Scientist: The target is a RidA family protein from Pseudomonadota.

Target sequence: MYTAQIPIDENGDVVAGGIEAQTRQTLDNLKHTLECANVGMDSVLQVMIYVTDRDYLKTVNQVYAEYFEAPYPNRAALVIAGLAREEMLVELVVYAAVP

Starting binder sequence: GPEVEFSASERASLRRILRAFAREVREAASARNREVYERDGDDRVPLDVSVNGRELQLLAEIILDGDRVMVKLYDRDGRLLFEAEFN

Colleague: Every structure and binding outcome here is computed, and none is measured.

Scientist: The first variant carries Arg16Leu and Arg23Val in the binder's first helix. Arg16 rests against target Gln46, while Arg23 has no lasting contact. Should we expect the binder to improve?

Colleague: No, expect no meaningful change. Leu16 only grazes Gln46, Val23 stays off the target, and binder Phe21 and Pro46 lose touch with target Met48 and Arg54, respectively. Neither arginine seems essential here. The starting design remains the parent.

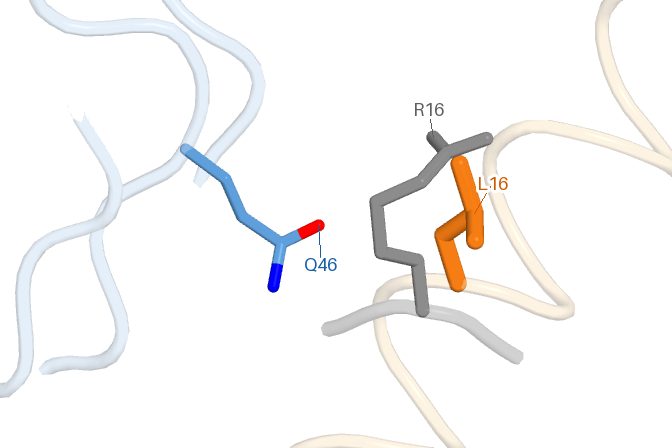
Arg16Leu beside target Gln46, with the old side chain gray, the new one orange and the target blue. Only one of the repeated predictions is pictured each time, with dashes for its possible hydrogen bonds; the text follows the consensus of the predictions, so the two can differ.

Scientist: Binder Arg39 sits in a loop with no steady hold on the target. What is the expected affinity change for Arg39Ala?

Colleague: None to speak of is predicted. Alanine makes no contact either, so there is probably little to lose. The parent stays.

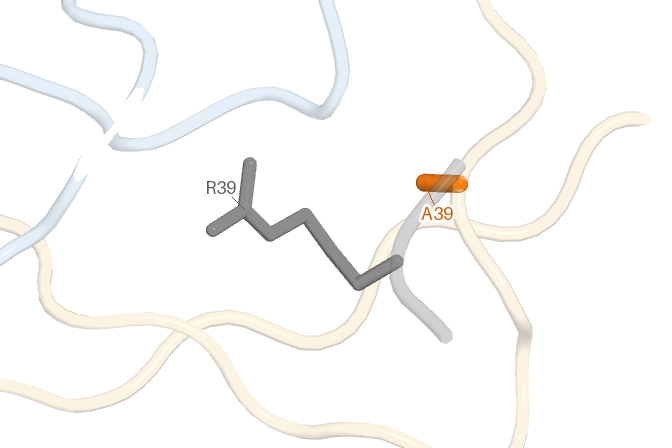
Arg39Ala, with no target residue close enough to draw.

Scientist: Take Ala20Leu with Leu47Arg. Ala20, in the helix, brushes target Gln46, Tyr50 and Val93. Leu47, in the binder's first strand, lies against target Ala76 and Leu78. Is this likely to gain or lose affinity?

Colleague: It is predicted to lose affinity, and the complex cannot be modelled reliably. Arginine may bury a charge in a nonpolar patch, or leucine may crowd the helix face.

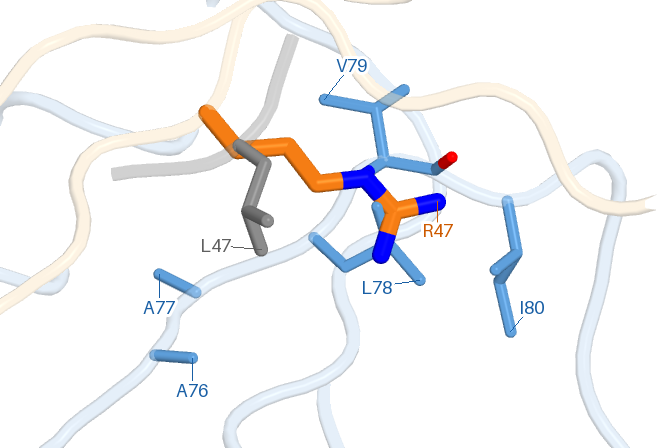
Leu47Arg overlaid on the parent's pose, near target Ala76, Leu78 and Val79.

Scientist: What verdict would you give Ile17Leu with Met70Arg? Helix residue Ile17 contacts target Gln46, Met48 and Ala76, while Met70, in the third strand, has no stable contact.

Colleague: Favourable; predicted binding goes up, and this becomes the parent. Leu17 keeps those partners and adds target Asn74 and Arg75, while Arg70 stays clear. Leucine's branching may fit better, though neither mutation is tested alone.

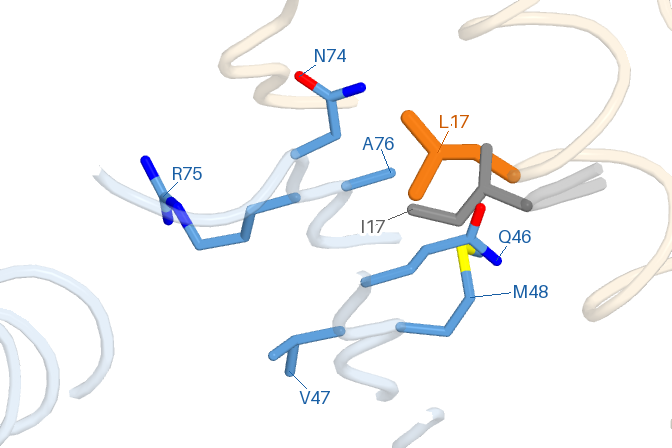
Ile17Leu among target Gln46, Met48, Asn74, Arg75 and Ala76.

Scientist: Next are Leu17Met and Asp48Tyr. Leu17 fills that site, and Asp48 hydrogen-bonds to target Asn61 while pairing its backbone with target Ala77. Do they do anything to binding?

Colleague: Yes, they are predicted to weaken it greatly, leaving no trustworthy pose. Tyrosine may be too bulky for the aspartate's place, and flexible methionine may fit less snugly than leucine.

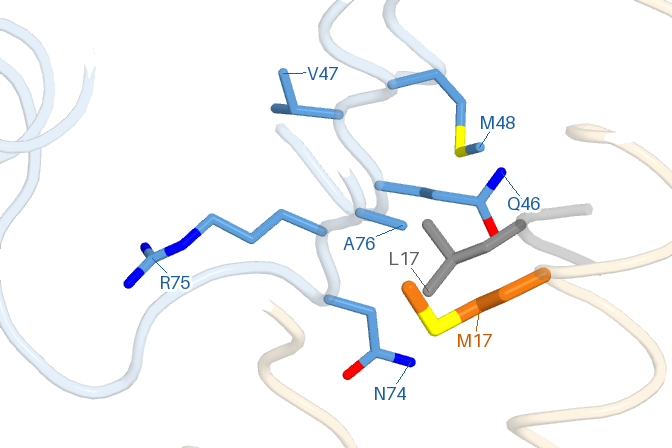
Leu17Met with target Gln46, Met48, Asn74 and Ala76.

Scientist: Glu38, in the binder's loop, makes no steady contact. If we introduced Glu38Pro, should we expect an improvement?

Colleague: Yes, improvement is expected, and it carries forward. Pro38 makes no contact either, and binder Tyr37 loses touch with target Ile80, so the contacts don't explain it. Proline may stiffen the loop in a useful shape.

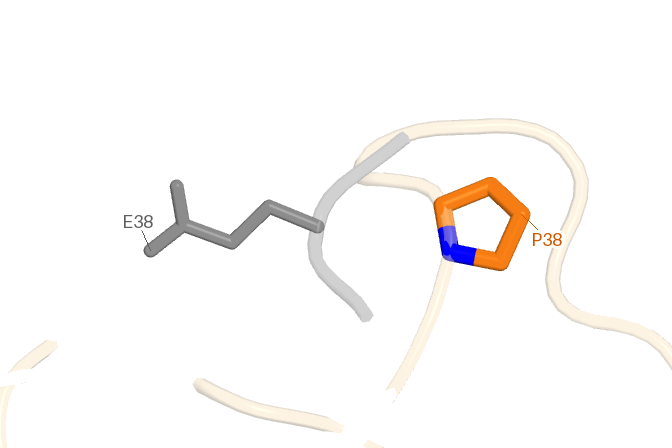
Glu38Pro, with no target residue within drawing range.

Scientist: What affinity change is expected for Asp48Glu alone, at the strand position that bonds to target Asn61 and Ala77?

Colleague: A predicted decrease. Glu48 keeps both interactions and even reaches target Leu57, so the contacts give no clear reason. The longer, more flexible side chain may cost more to hold in place.

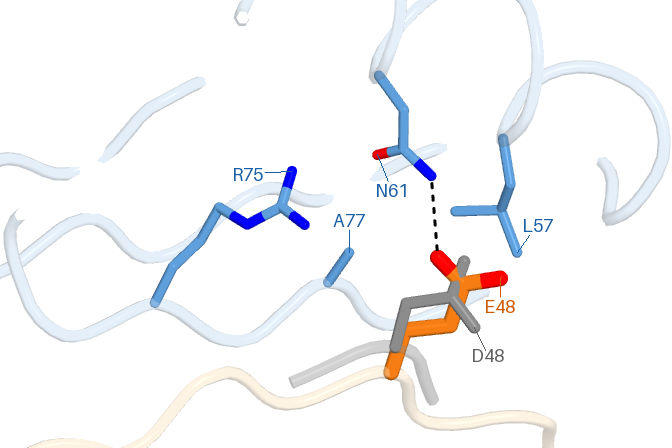
Asp48Glu with target Leu57, Asn61, Arg75 and Ala77.

Scientist: Assess Ser13Met with Arg34Glu. Helix residue Ser13 hydrogen-bonds to target Asn74. Loop residue Arg34 lies against target Gly82 and Leu83 and forms a salt bridge with target Glu91.

Colleague: It is likely to lose a great deal of affinity. Met13 touches Asn74 without the hydrogen bond, and Glu34 merely skims target Ala81. Binder Pro38 picks up target Ile80, but that probably cannot repay the lost polar interactions.

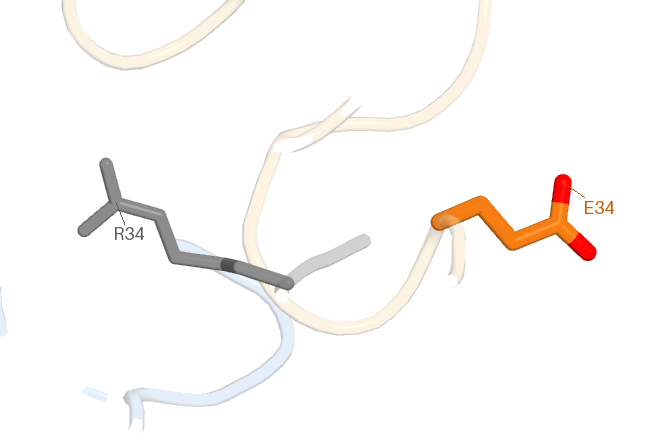
Arg34Glu, with no target residue near enough to show.

Scientist: What is your verdict on Asn33Asp with Glu35Gly? In the loop, Asn33 brushes target Leu83 and Ala84, and Glu35 has a backbone hydrogen bond with target Gly82.

Colleague: Favourable; computed binding goes up, giving a new parent. Asp33 just grazes Ala84, Gly35 bonds to the Ala84 backbone instead, and binder Tyr37 gains contact with Leu83. Glycine's freedom may let the loop settle, though Asp33 could contribute too.

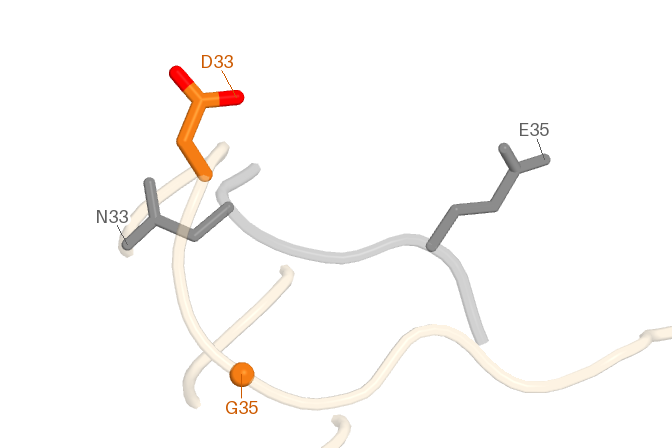
Glu35Gly and Asn33Asp, with no target residue close enough to draw.

Scientist: Do Tyr37Asp and Val49Trp do anything to binding? Tyr37 makes backbone bonds with target Ala81 and Gly82 and leans on Gly82 and Leu83. Val49, in the strand, touches target Ala76.

Colleague: Yes, the prediction is much weaker binding. Asp37 keeps only the Ala81 bond, and Trp49 hardly reaches target Arg75 and Ala76. Binder Ser13, Arg16 and Arg23 lose their holds on target Asn74, Gln46 and Tyr2. Removing the tyrosine ring may loosen the loop, while tryptophan's bulk may displace the helix.

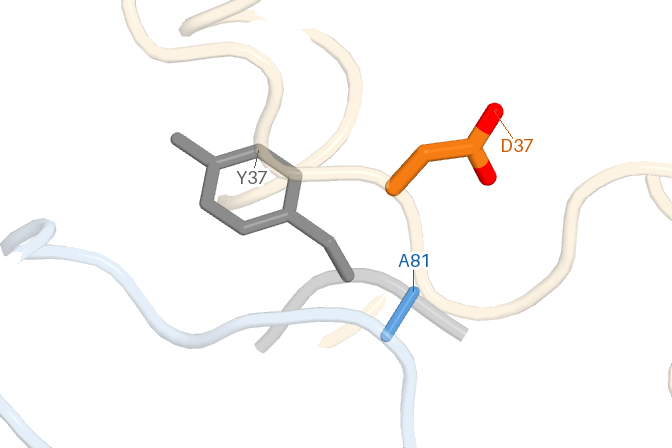
Tyr37Asp beside target Ala81.

Scientist: Leu17 sits among target Gln46, Met48 and Asn74 through Ala76, and binder Asn52, just past the strand, has a backbone bond to Asn74. Would Leu17Arg with Asn52Ile improve things?

Colleague: No, expect a steep decline, with no dependable model of the complex. Burying arginine's charge in the leucine site is a plausible cause, but Ile52 may share the blame.

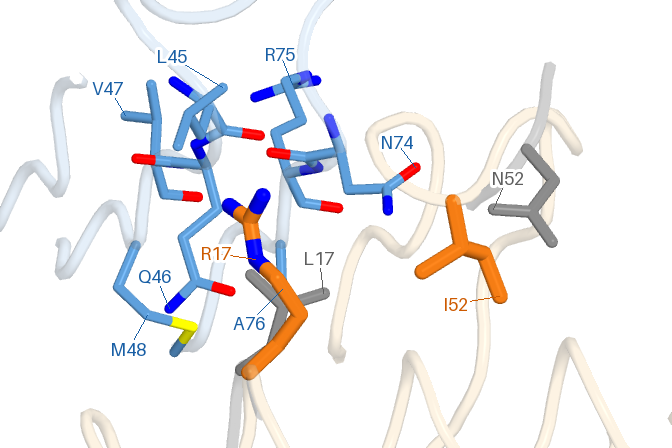
Leu17Arg and Asn52Ile overlaid on the parent's pose, near target Gln46, Met48 and Asn74.

Scientist: In the strand, Val45 touches target Val79 and Leu47 touches target Leu78. What is the expected change for Val45Ala with Leu47Met?

Colleague: A predicted increase, so this becomes the parent. Ala45 still touches Val79, and Met47 spans target Ala76 and Leu78. Binder Val36 gains target Leu83, although Leu17 loses Ala76 and Gly35 loses its bond to target Ala84. Methionine may mould better to this nonpolar surface, but the two mutations cannot be separated.

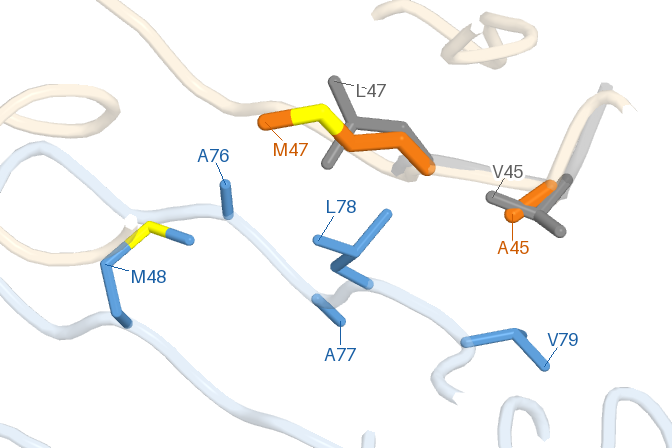
Leu47Met and Val45Ala along target Ala76, Leu78 and Val79.

Scientist: Assess Ser13Leu with Ala20Glu. Ser13 bonds to target Asn74, and Ala20 lightly touches target Tyr2, Gln46, Met48, Tyr50 and Tyr95.

Colleague: It is likely to lose affinity. Leu13 trades the hydrogen bond for simple contact, and Glu20 presses against Tyr2. Binder Arg16, Leu17 and Arg23 let go of target Gln46, Asn74 and Tyr2, despite gains at target Ala76, Ile80 and Ala84. The larger side chains may shift the helix.

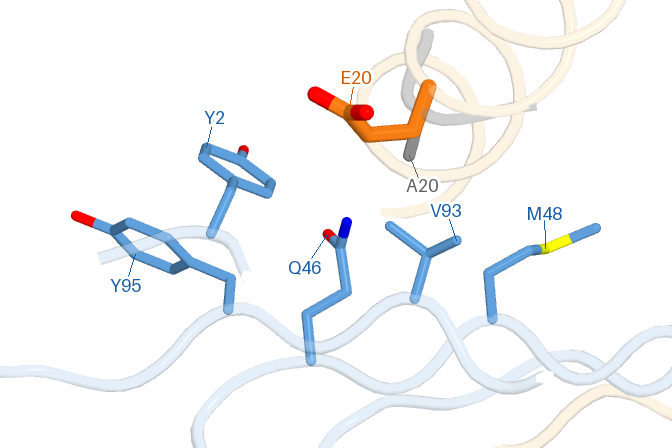
Ala20Glu among target Tyr2, Gln46, Met48, Val93 and Tyr95.

Scientist: And your verdict on Asp33Thr with Asn52Gly? Asp33 grazes target Ala84, and Asn52 has its backbone bond to target Asn74.

Colleague: Neutral; predicted binding is flat, and the parent stays. Thr33 still grazes Ala84, and Gly52 keeps the bond, presumably because it needs no side chain.

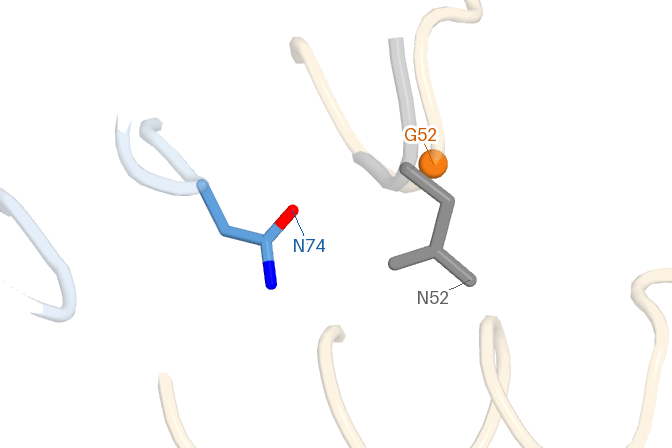
Asn52Gly beside target Asn74.

Scientist: Does Ala20Glu with Arg39Ala do anything? Ala20 has those same light contacts, while Arg39 now touches target Ala81 and lies near the like-charged target Arg54.

Colleague: Yes, it weakens modelled binding sharply. Glu20 again meets target Tyr2, which binder Arg23 and Glu24 both lose, and Glu24 swaps target Val93 for Tyr50. Ala39 only skims target Val79 through Ala81. Glu20 is suspect, appearing in both declines, but Arg39 may matter more than it did before it had a contact.

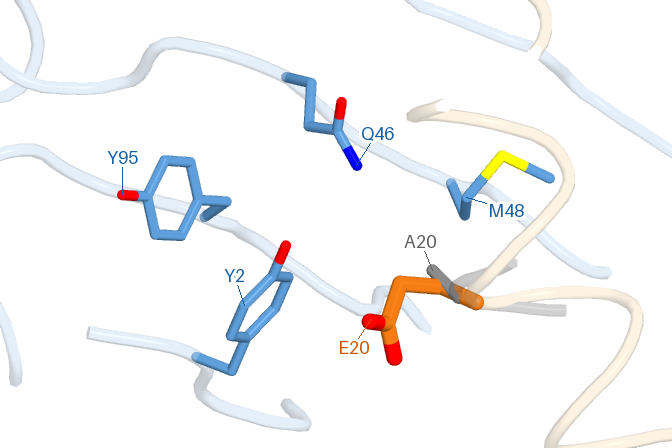
Ala20Glu with target Tyr2, Gln46, Met48 and Tyr95.

Scientist: Helix residue Glu24 hydrogen-bonds to target Tyr2, touches target Val93 and sits near the like-charged target Glu91. Val49 touches target Ala76. Should Glu24Ile with Val49Glu improve the binder?

Colleague: No, expect a large decline and no reliable pose. Isoleucine would remove the repulsion but also the hydrogen bond, and Glu49 may put charge into a nonpolar contact.

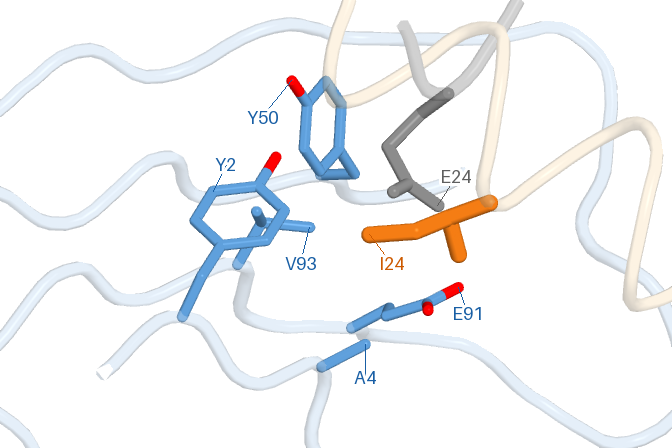
Glu24Ile near target Tyr2, Tyr50, Glu91 and Val93.

Scientist: What change is expected for Asp33Phe with Arg39Ile? Asp33 brushes target Ala84, and Arg39 touches target Ala81, near Arg54.

Colleague: A large predicted decrease. Phe33 reaches target Tyr50, Ile80 and Leu83, while Ile39 scarcely touches Ala81. Binder Ala20 gains target Tyr95, Ser50 contacts target Arg75, and Glu55 forms a salt bridge with it. However, binder Glu24 and Val36 lose target Val93 and Leu83. The loop may be rearranging at a cost the new contacts cannot cover.

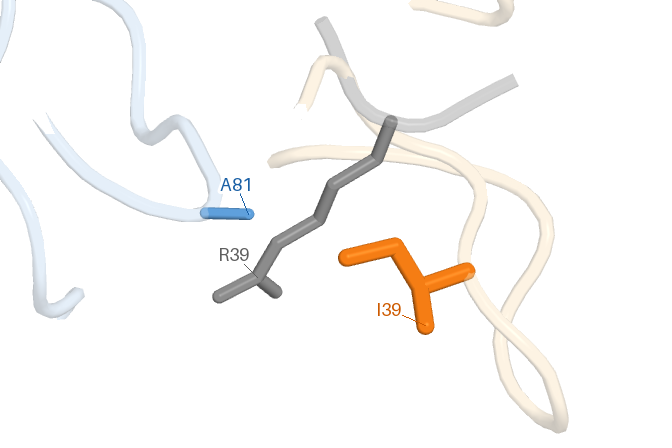
Arg39Ile beside target Ala81.

Scientist: Assess Arg23Glu with Val36Ile. Arg23 rests on target Tyr2, and loop residue Val36 on target Tyr50 and Leu83.

Colleague: It is likely to lose affinity. Glu23 leaves Tyr2 and only brushes target Tyr95. Ile36 keeps Tyr50 but exchanges Leu83 for target Ile80 and Glu91, while binder Leu17 and Gly35 regain target Ala76 and Ala84. Losing arginine's contact with the ring, or crowding the loop, could explain it.

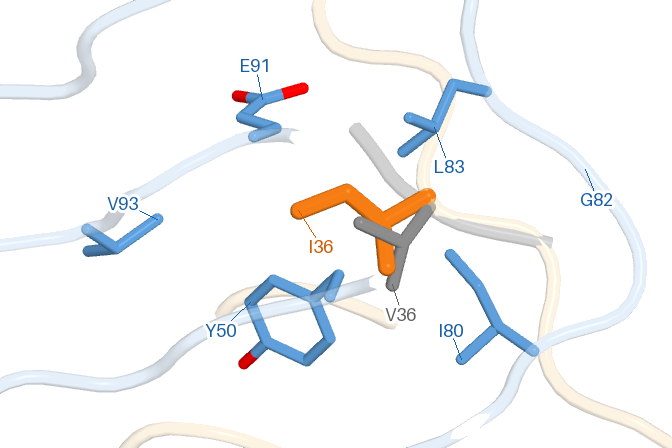
Val36Ile among target Tyr50, Ile80, Leu83 and Glu91.

Scientist: Which design comes out best overall?

Colleague: The one carrying Ile17Leu, Asn33Asp, Glu35Gly, Glu38Pro, Val45Ala, Leu47Met and Met70Arg. It is predicted to bind far better than the start, with a confidently modelled interface.

Final sequence: GPEVEFSASERASLRRLLRAFAREVREAASARDRGVYPRDGDDRAPMDVSVNGRELQLLAEIILDGDRVRVKLYDRDGRLLFEAEFN

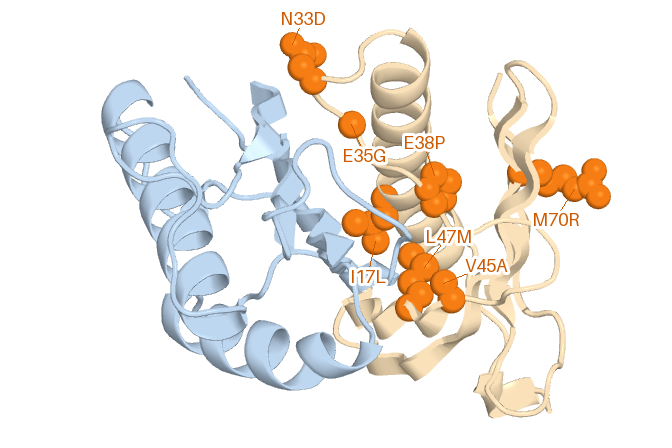
The final complex, with the target pale blue, the binder pale orange and side chains that differ from the start as orange spheres.

Scientist: So what does this target want from a binder?

Colleague: The predictions favor a binder strand that pairs its backbone with target Arg75, Ala77 and Val79. It carries a short aspartate at 48 for target Asn61, and moderate nonpolar side chains, Met47 and Val49, over target Ala76 and Leu78.

In the helix, they favor Leu17 against target Met48 and Asn74, Phe21 on target Tyr50 and Leu78, a small residue at 20, and hydrogen bonds from Ser13 and Glu24 to target Asn74 and Tyr2. In the loop, they favor Val36 and Tyr37 against target Leu83, supported by Pro38 and perhaps Gly35.

They argue against lengthening Asp48 and, less certainly because those mutations come in pairs, against charge at binder positions 17, 20, 37, 47 and 49, bulk at 20, 33 and 49, and trading hydrogen bonds for nonpolar contact. Extra contacts alone do not ensure better predicted binding.